# Reading an antibody interface on ThiS

An arginine sits on a loop of ThiS, with a pair of asparagines on one side and two isoleucines and a proline on the other. This short stretch of the sulfur carrier protein, here from Bacteroidota, offers a binder charge, hydrogen bonds and hydrophobic surface side by side.

The target sequence: MELTINHTLRNFDVLPKTLEALIAMELPEKKKGIAVALNNRIIPQSFWAETILNNQDSILIITATQGG

The starting binder, an antibody Fv: VH: QVQLVQSGAEVKKPGSSVKVSCKASGGSFDDSVLHWVRQAPGQGLEYLGYIVIGFGATNYNEKFKGRVTITADKSTSTAYMELSSLRSEDTAVYYCAREVYQPNGEDPLYWGQGTMVTVSS VL: DVVMTQSPLSLPVTLGQPASISCRSSQSLLGANGLYNLYWFQQRPGQSPRRLIYKASERDSGVPDRFSGSGSGTDFTLKISRVEAEDVGVYYCMQQVSLLVTFGQGTKLEIK

In silico complex, binder last:
Amino acid sequence: MELTINHTLRNFDVLPKTLEALIAMELPEKKKGIAVALNNRIIPQSFWAETILNNQDSILIITATQGG
Amino acid sequence: QVQLVQSGAEVKKPGSSVKVSCKASGGSFDDSVLHWVRQAPGQGLEYLGYIVIGFGATNYNEKFKGRVTITADKSTSTAYMELSSLRSEDTAVYYCAREVYQPNGEDPLYWGQGTMVTVSS
Amino acid sequence: DVVMTQSPLSLPVTLGQPASISCRSSQSLLGANGLYNLYWFQQRPGQSPRRLIYKASERDSGVPDRFSGSGSGTDFTLKISRVEAEDVGVYYCMQQVSLLVTFGQGTKLEIK
């Protein structure tokens, strides 16, 4: 099972079920000041828990202070 | 219902700056991405960049990086685009466009009415 | 940069006849989810742009069914099955392979 995260391929024995689960793994202490896109589509934080991940999904994690 | 209202037309001198506002109403402003696009007279559409409203994350077309700044004020539901070091080539209508999230994936896109910015001596 | 090339740039059409607009990208627009990051916009004279088609083939809400999008890879087409007077304007394709977009040059549709 694999995801692309910030243009880097990542392999998982078991895929995190939701976007919320993935972000908790990748950024366990930072839940504010980021935005997340799934397959070129920005997903608001209020919808992360109900957003199901699939094999080969592309995720972009965008920080509020970095622009670009 | 979603509406975007932009600030009025501006006439600017070369070398100055302009800041165009885009006030949103309807829907959740914080769940939006706002895009800025311009169109010179008689020309095509040219993309400037976006802001993800809830977190303030921005990204800019490299052509304008260093001259463009996109911001938002969540308390007034207003986004701003500032373009500095103006040149005559920056004369254009500037549009904001608001992309509103929906789980079904359509993500409706709403446009402001446009703001004419004229750069002349 | 992803370059978007439209043809024709000028499209005079007889009222009631079909119209077809081509858009080519300099690289594949295929996303990881199997959908194409290709969009079509209409700009009527004196108006703001309006999205017609998203993800290459999906009509936006309120867009008449005489508009259709198709294509894959780098080659995409917008078709109007029967041109009406209200269809006069400029049509743009747009890509969003990353979150930054680029537009085609535009195709001016006129009734002859």
């Amino acid at each position: 099972m694999e995801l692309t995260i910030n243009h880097t391929l990542r392999n998982f024995d078991v895929l995190p079920k939701t976007l919320e689960a993935l972000i908790a793994m990748e950024l366990p202490e930072k839940k504010k000041g980021i935005a997340v896109a799934l397959n070129n589509r920005i997903i608001p934080q209020s919808f992360w828990a109900e957003t199901i991940l699939n094999n080969q999904d592309s995720i972009l994690i965008i920080t509020a202070t970095q622009g670009g | 219902q979603v509406q975007l209202v932009q600030s009025g037309a501006e006439v600017k001198k070369p070398g100055s700056s302009v800041k165009v506002s885009c006030k949103a109403s309807g829907g959740s402003f914080d769940d939006s991405v706002l895009h800025w696009v311009r169109q010179a007279p008689g020309q095509g559409l040219e993309y400037l960049g976006y802001i993800v409203i809830g977190f303030g994350a921005t990204n800019y077309n490299e052509k304008f990086k260093g001259r463009v700044t996109i911001t938002a004020d969540k308390s007034t539901s207003t986004a701003y685009m500032e373009l500095s070091s103006l040149r005559s080539e920056d004369t254009a209508v500037y549009y904001c466009a608001r992309e509103v999230y929906q789980p079904n994936g359509e993500d409706p896109l709403y446009w402001g009415q446009g703001t004419m910015v004229t750069v002349s001596s | 940069d992803v370059v978007m090339t439209q043809s024709p740039l000028s499209l005079p059409v007889t009222l009631g006849q079909p119209a077809s607009i081509s858009c080519r990208s300099s690289q594949s627009l295929l996303g990881a989810n199997g959908l194409y990051n290709l969009y079509w916009f209409q700009q009527r004279p004196g108006q703001s742009p309006r999205r017609l088609i998203y993800k290459a083939s999906e009509r936006d809400s309120g867009v008449p069914d005489r508009f259709s999008g198709s294509g894959s890879g780098t080659d995409f087409t917008l078709k109007i099955s029967r041109v009406e007077a209200e269809d006069v304007g400029v049509y743009y394709c747009m890509q969003q392979v990353s979150l930054l977009v680029t537009f085609g040059q535009g195709t001016k549709l006129e009734i002859k």

Every structure and binding outcome here is a prediction, with no measurement behind it. Numbering is sequential along each chain. Antibody residues are marked heavy or light, and unmarked residues belong to ThiS. Each round makes substitutions in the template, the best design so far.

## The hydrophobic surface around Ala35 and Ile42

Round 1 changes heavy phenylalanine 55 to valine and heavy asparagine 104 to glutamate. As far as predicted binding goes, the pair is highly detrimental. Heavy Phe55 lies against Gly33, Ile34, Ala35 and Gln45, while heavy Asn104 has no stable contact. Valine may be too short to cover that patch, though the variant cannot be placed reliably on the target.

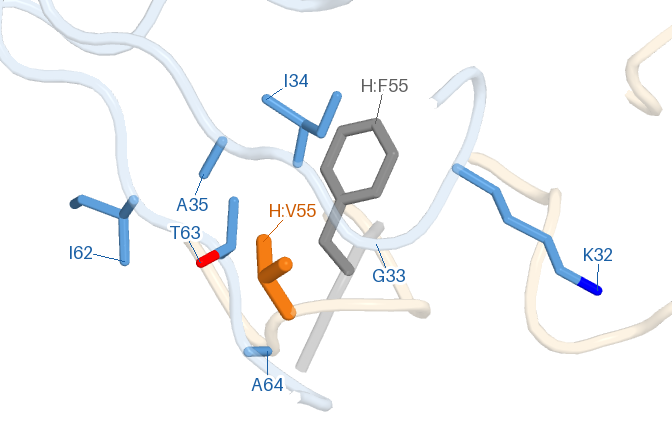
Heavy phenylalanine 55 to valine beside Gly33, Ile34 and Ala35, with the old side chain gray, the new one orange and target residues blue. Throughout, dashed lines are the polar contacts of just the one model drawn; a bond that most other predictions lack is treated as absent in the text.

Round 2, heavy tyrosine 50 to methionine with light leucine 99 to aspartate, appears detrimental to modelled binding. Heavy Tyr50 only grazes Ile62, but light Leu99 rests on Ala37, Asn40 and Leu60. The new arrangement is uncertain, but burying a charge on that largely nonpolar surface is plausibly costly.

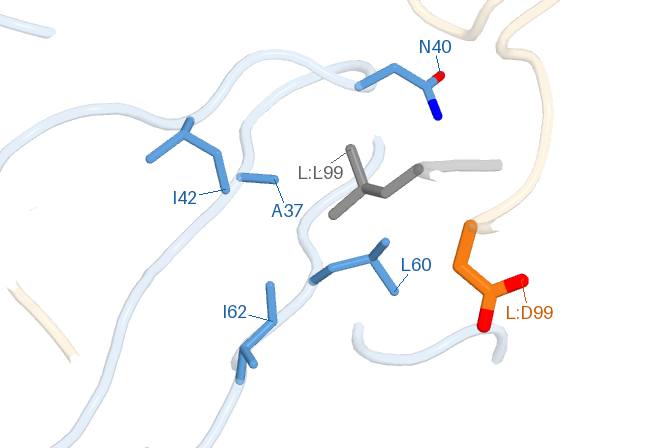
Light leucine 99 to aspartate, overlaid on the template's pose near Ala37, Asn40 and Leu60.

Round 3 combines heavy valine 33 to isoleucine, heavy tyrosine 101 to arginine and light valine 97 to asparagine. Relative to the template, they make a poorer predicted binder. Beforehand, heavy Val33 touches Ile42, light Val97 hydrogen-bonds to Asn40 through its backbone, and heavy Tyr101 spans Arg41, Ile43, Pro44 and Phe47. No dependable complex emerges, but an arginine facing Arg41 could be repelled.

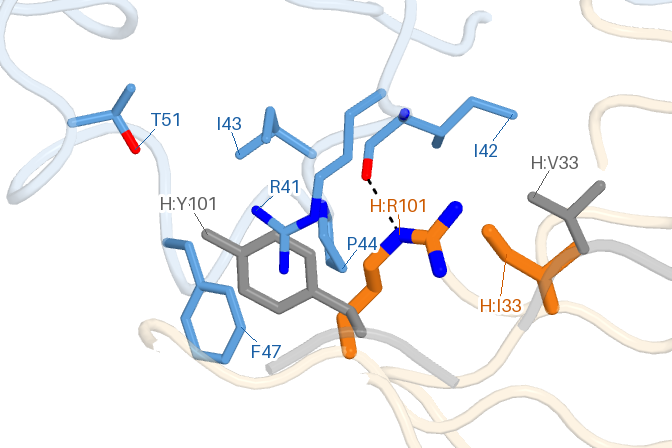
Heavy tyrosine 101 to arginine and heavy valine 33 to isoleucine, with Arg41, Ile42 and Phe47.

Round 4 takes heavy aspartate 31 to threonine, heavy tyrosine 101 to arginine and light asparagine 33 to serine. In silico, affinity declines steeply. In the template, heavy Asp31 meets Pro44 and light Asn33 meets Asn39, but the variant's contacts cannot be established. The arginine shared with round 3 is again a suspect.

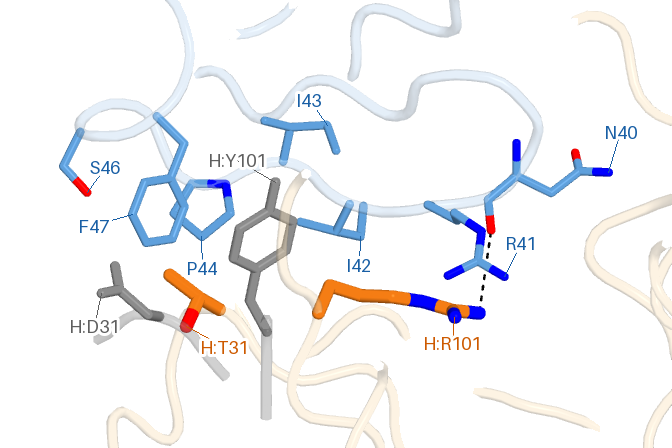
Heavy tyrosine 101 to arginine and heavy aspartate 31 to threonine, with Arg41, Pro44 and Phe47.

Under round 5's heavy valine 52 to isoleucine and light serine 98 to alanine, the interface is expected to become neither stronger nor weaker. Heavy Ile52 still touches Ala35 and Ile42, and light Ala98 brushes Asn40 as the serine does. Heavy Phe55 lets go of Gln45 at no apparent net cost. The starting design remains the template.

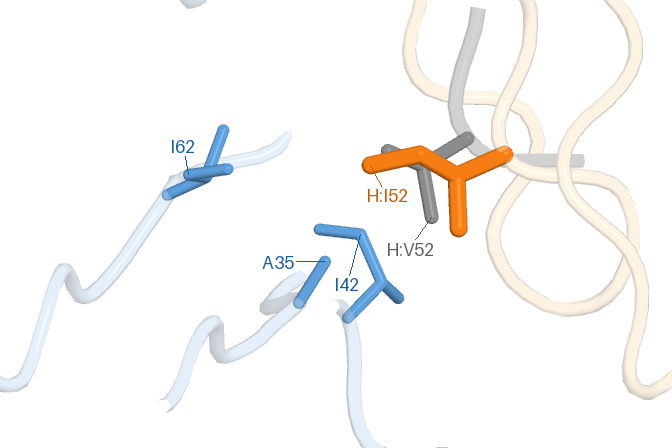
Heavy valine 52 to isoleucine beside Ala35, Ile42 and Ile62.

Round 6 pairs heavy phenylalanine 55 to isoleucine with light valine 97 to leucine. For predicted binding, this is highly beneficial. Heavy Ile55 keeps Gly33, Ile34 and Ala35 and trades Gln45 for Ile62 and Thr63, although heavy Val52 loses Ala35. Light Leu97 retains the backbone bond to Asn40. Isoleucine's branched shape may fit between the strand residues better than a flat ring, but either substitution could contribute. Both enter the template.

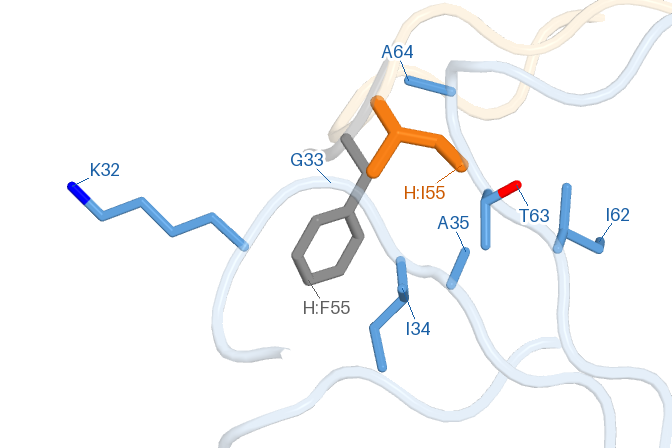
Heavy phenylalanine 55 to isoleucine among Gly33, Ile34, Ala35, Ile62 and Thr63.

## The Arg41 loop and its neighbours

Round 7, heavy isoleucine 55 to phenylalanine with heavy tyrosine 101 to proline, appears severely detrimental to computed binding. Out go the isoleucine that reaches Ile62 and Thr63 and the ring that covers Arg41, Ile43, Pro44 and Phe47. Proline also restricts the backbone and may distort the heavy CDR3 loop, though there is no trustworthy structure to confirm it.

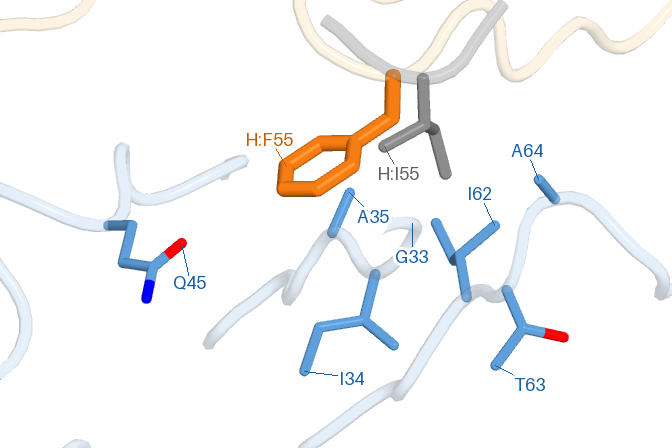
Heavy isoleucine 55 to phenylalanine, overlaid on the template's pose near Ala35, Gln45 and Ile62.

Round 8 changes heavy valine 33 to tyrosine and heavy aspartate 107 to glutamine, making the antibody a poorer predicted binder than the template. Heavy Tyr33 stays on Ile42 and adds a hydrogen bond to the Asn40 backbone. Neutral heavy Gln107, however, offers Arg41 a hydrogen bond in place of a salt bridge. Arg41 also loses its contact with heavy Tyr101 and the backbone bond from heavy Gln102, and these losses probably outweigh the gain.

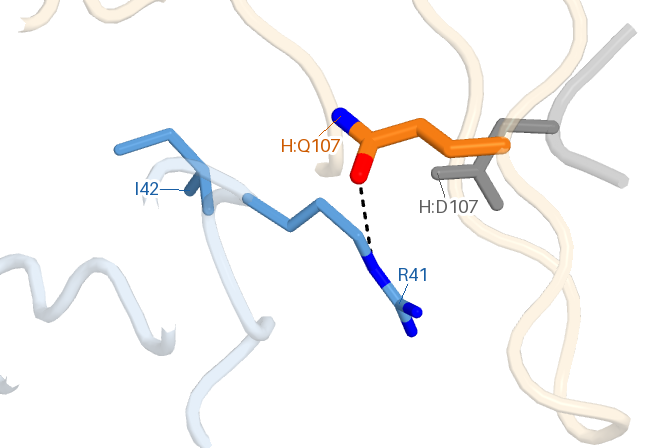
Heavy aspartate 107 to glutamine beside Arg41 and Ile42.

Round 9 brings together heavy isoleucine 55 to leucine, heavy tyrosine 101 to valine and light leucine 99 to phenylalanine. Computed affinity falls far below the template's. The original side chains cover separate patches, around Ala35, around Pro44, and at Asn40 and Ile42, respectively. With all of them reshaped and the binding geometry unresolved, no single cause stands out.

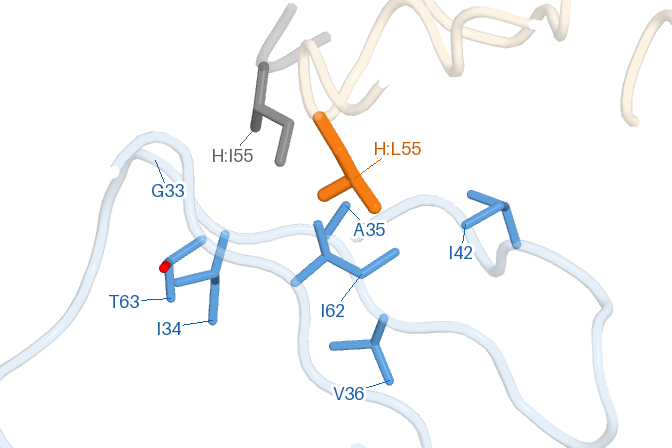
Heavy isoleucine 55 to leucine, overlaid on the template's pose near Ile34, Ala35 and Ile62.

With round 10's heavy valine 33 to isoleucine and heavy tyrosine 101 to methionine, the interface is predicted to become much weaker. Heavy Ile33 keeps Ile42. Heavy Met101 still reaches Arg41, Pro44 and Phe47 but misses Ile43, and a new hydrogen bond from heavy Asp31 to Ser46 does not rescue the design. A flexible chain may be a poor stand-in for tyrosine's rigid face.

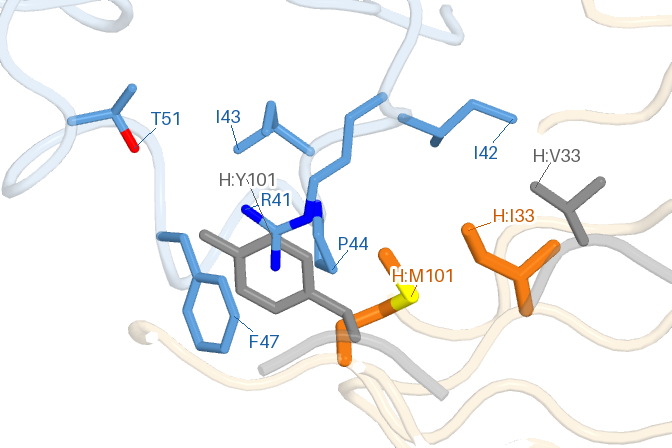
Heavy tyrosine 101 to methionine and heavy valine 33 to isoleucine, with Ile42, Ile43, Pro44 and Phe47.

Round 11 takes heavy isoleucine 55 to arginine and heavy glycine 105 to aspartate. Where modelled binding is concerned, the pair is very detrimental. Heavy Gly105 only skims Arg41, whereas heavy Ile55 nestles against Ile34, Ala35 and Ile62. A long, charged side chain likely suits that hydrophobic patch badly, though the variant settles into no convincing position.

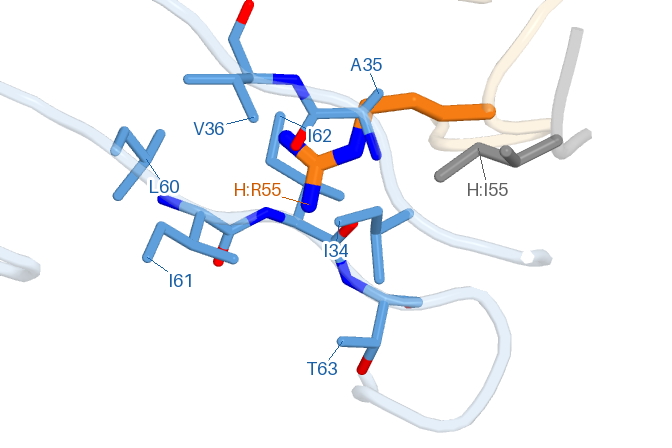
Heavy isoleucine 55 to arginine, overlaid on the template's pose near Ala35, Leu60 and Ile62.

Round 12, heavy proline 103 to alanine with light leucine 97 to phenylalanine, looks detrimental to predicted binding. Heavy Pro103 leans on Phe47, while the alanine leaves that ring and merely brushes Arg41. Light Phe97 keeps its backbone bond and adds contact with Asn40, but heavy Ile55 slips off Ile62. Proline stacks well against aromatic rings, so losing that pairing may be part of the cost.

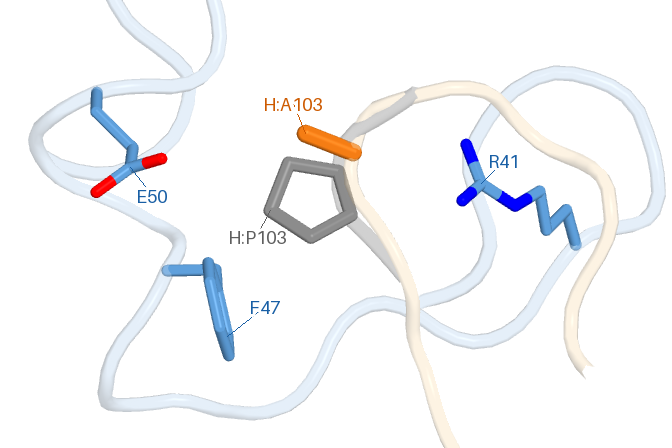
Heavy proline 103 to alanine, with Arg41, Phe47 and Glu50.

Round 13 combines heavy aspartate 31 to lysine, heavy glycine 105 to lysine and light leucine 99 to aspartate. Against the template, they make a far poorer predicted binder. Heavy Lys31 stays on Pro44, and heavy Lys105 gains a backbone hydrogen bond to Arg41. Light Asp99 gives up Asn40 and Ile42 and sits against Leu60. As in round 2, a carboxylate on nonpolar surface is a likely liability.

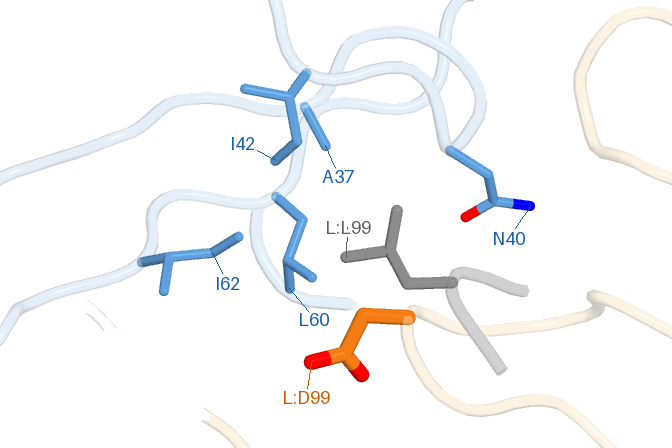
Light leucine 99 to aspartate among Ala37, Asn40, Ile42 and Leu60.

## The polar rim and the adjoining core

Round 14 changes light alanine 32 to arginine and light tyrosine 36 to glutamine. In silico, affinity improves over the template. Light Ala32 hardly reaches Asn39, Gln56 and Asp57, whereas the long arginine forms a salt bridge with Glu2. Light Asn33 gains a hydrogen bond to Asn39 and contact with Gln56, and light Gln96 settles against Asn40. Light position 36 makes no lasting contact either way, so the salt bridge is the likelier explanation. Both substitutions carry forward.

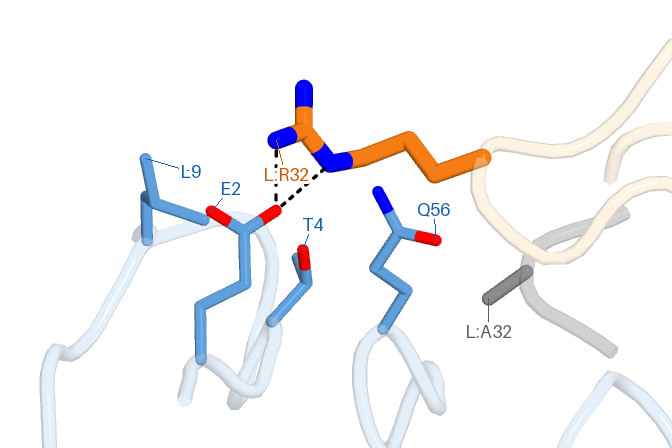
Light alanine 32 to arginine near Glu2, Thr4, Leu9 and Gln56, with the earlier binder overlaid on the new pose.

Under round 15's heavy isoleucine 55 to leucine and light leucine 99 to tryptophan, the interface is expected to weaken greatly. Heavy Leu55 leaves Ala35, Ile62 and Ala64 for Gln45 and Trp48, keeping Ile34 and bonding backbone to backbone with Gly33. Light Trp99 drops Ala37 and spreads over Asn40, Arg41, Ile42 and Ile62, while light Gln96 no longer presses on Asn40. The bulky ring and the altered branching may together shift the fit.

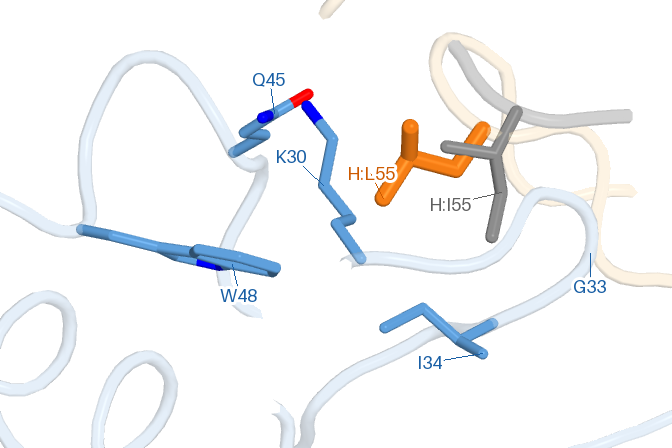
Heavy isoleucine 55 to leucine near Gly33, Ile34, Gln45 and Trp48, with the earlier binder overlaid on the new pose.

Round 16 takes heavy valine 33 to leucine, heavy glycine 105 to lysine and light leucine 35 to glutamate. As far as computed binding goes, the set is beneficial, and it joins the template. Heavy Leu33 holds on to Ile42, and heavy Lys105 turns a glancing contact with Arg41 into a backbone hydrogen bond. Light Glu35 eases away from Asn39, and light Asn33 from Gln56. The new bond may help, but it also forms in round 13, so the contacts do not fully explain the gain.

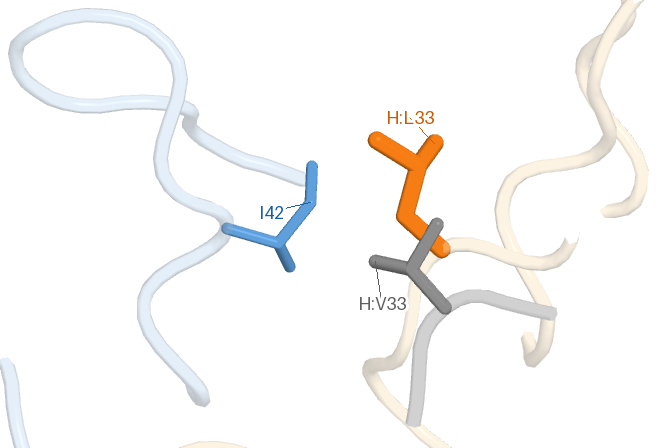
Heavy valine 33 to leucine beside Ile42.

Round 17, heavy proline 103 to valine with light asparagine 33 to glutamate, appears strongly detrimental to modelled binding. Heavy Val103 preserves the Phe47 contact. Light Asn33 only grazes Asn39 and Gln56, but the glutamate puts a negative charge near Asp57. Repulsion may explain why light Arg32 swaps its Glu2 salt bridge for a hydrogen bond to Thr4, and why light Gln96 loses its hold on Asn40.

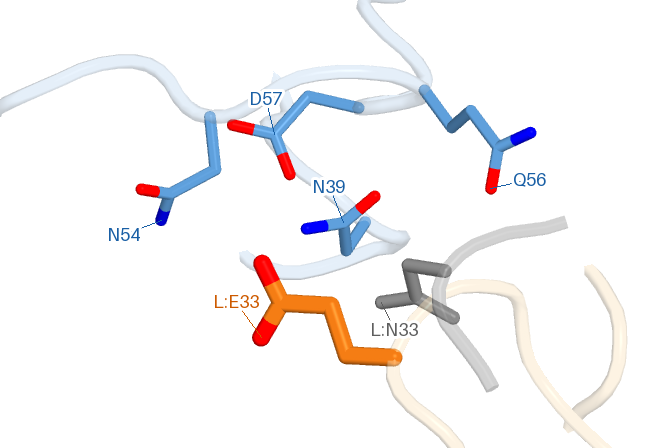
Light asparagine 33 to glutamate, with Asn39, Gln56 and Asp57.

Round 18 combines heavy tyrosine 101 to tryptophan, light arginine 32 to methionine and light glutamine 96 to serine. Relative to the template, they give a poorer predicted binder. Heavy Trp101 covers the same residues as the tyrosine. Uncharged light Met32 loses the Glu2 salt bridge and the Leu9 contact, and light Ser96 keeps only the backbone bond to Asn40. These light chain losses seem the likelier cause.

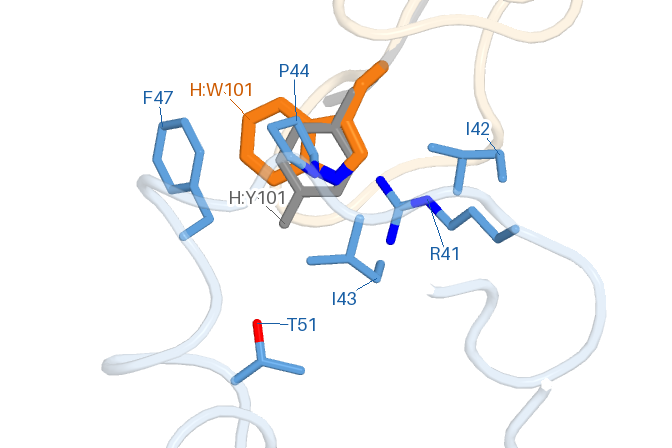
Heavy tyrosine 101 to tryptophan against Arg41, Ile43, Pro44 and Phe47.

## The whole interface

The best design is the round 16 template, predicted to bind far better than the start and modelled with a confident interface. It carries heavy Leu33, Ile55 and Lys105, together with light Arg32, Glu35, Gln36 and Leu97.

Its sequence: VH: QVQLVQSGAEVKKPGSSVKVSCKASGGSFDDSLLHWVRQAPGQGLEYLGYIVIGIGATNYNEKFKGRVTITADKSTSTAYMELSSLRSEDTAVYYCAREVYQPNKEDPLYWGQGTMVTVSS VL: DVVMTQSPLSLPVTLGQPASISCRSSQSLLGRNGEQNLYWFQQRPGQSPRRLIYKASERDSGVPDRFSGSGSGTDFTLKISRVEAEDVGVYYCMQQLSLLVTFGQGTKLEIK

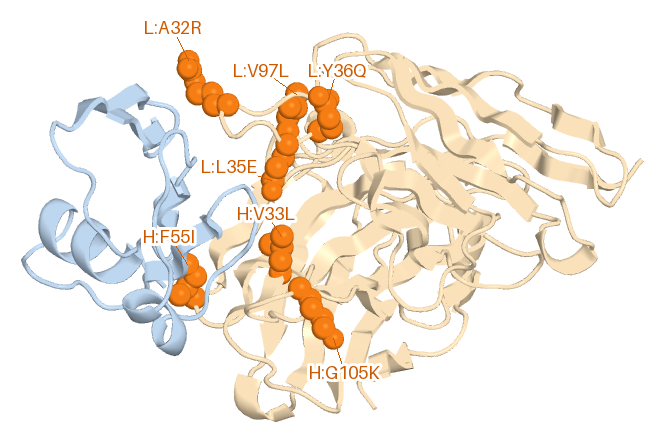
The final complex, with ThiS pale blue, the antibody pale orange and side chains that differ from the start as orange spheres.

Every round changes several residues, so preferences at single positions are inferences. At the centre, the predictions favor surrounding Arg41 with a salt bridge from heavy Asp107 and backbone hydrogen bonds from heavy positions 102 and 105. They also favor tyrosine at heavy 101, stretching from Arg41 to Phe47, with heavy Pro103 alongside.

On the hydrophobic surface, they favor medium-sized aliphatic side chains: isoleucine at heavy 55 for Ala35 and Ile62, leucine at heavy 33 and valine or isoleucine at heavy 52 for Ile42, and leucine at light 99 near Leu60. At the rim, they favor arginine at light 32 for Glu2, while light positions 96 and 97 hold Asn40 through their backbones.

The predictions argue against charge at heavy 55, an acid or a large ring at light 99, a nonaromatic residue at heavy 101, a neutral one at heavy 107, and negative charge near Asp57. Shape seems to count as well as chemistry, since even the designs with valine or leucine at heavy 55 are predicted to bind much more weakly.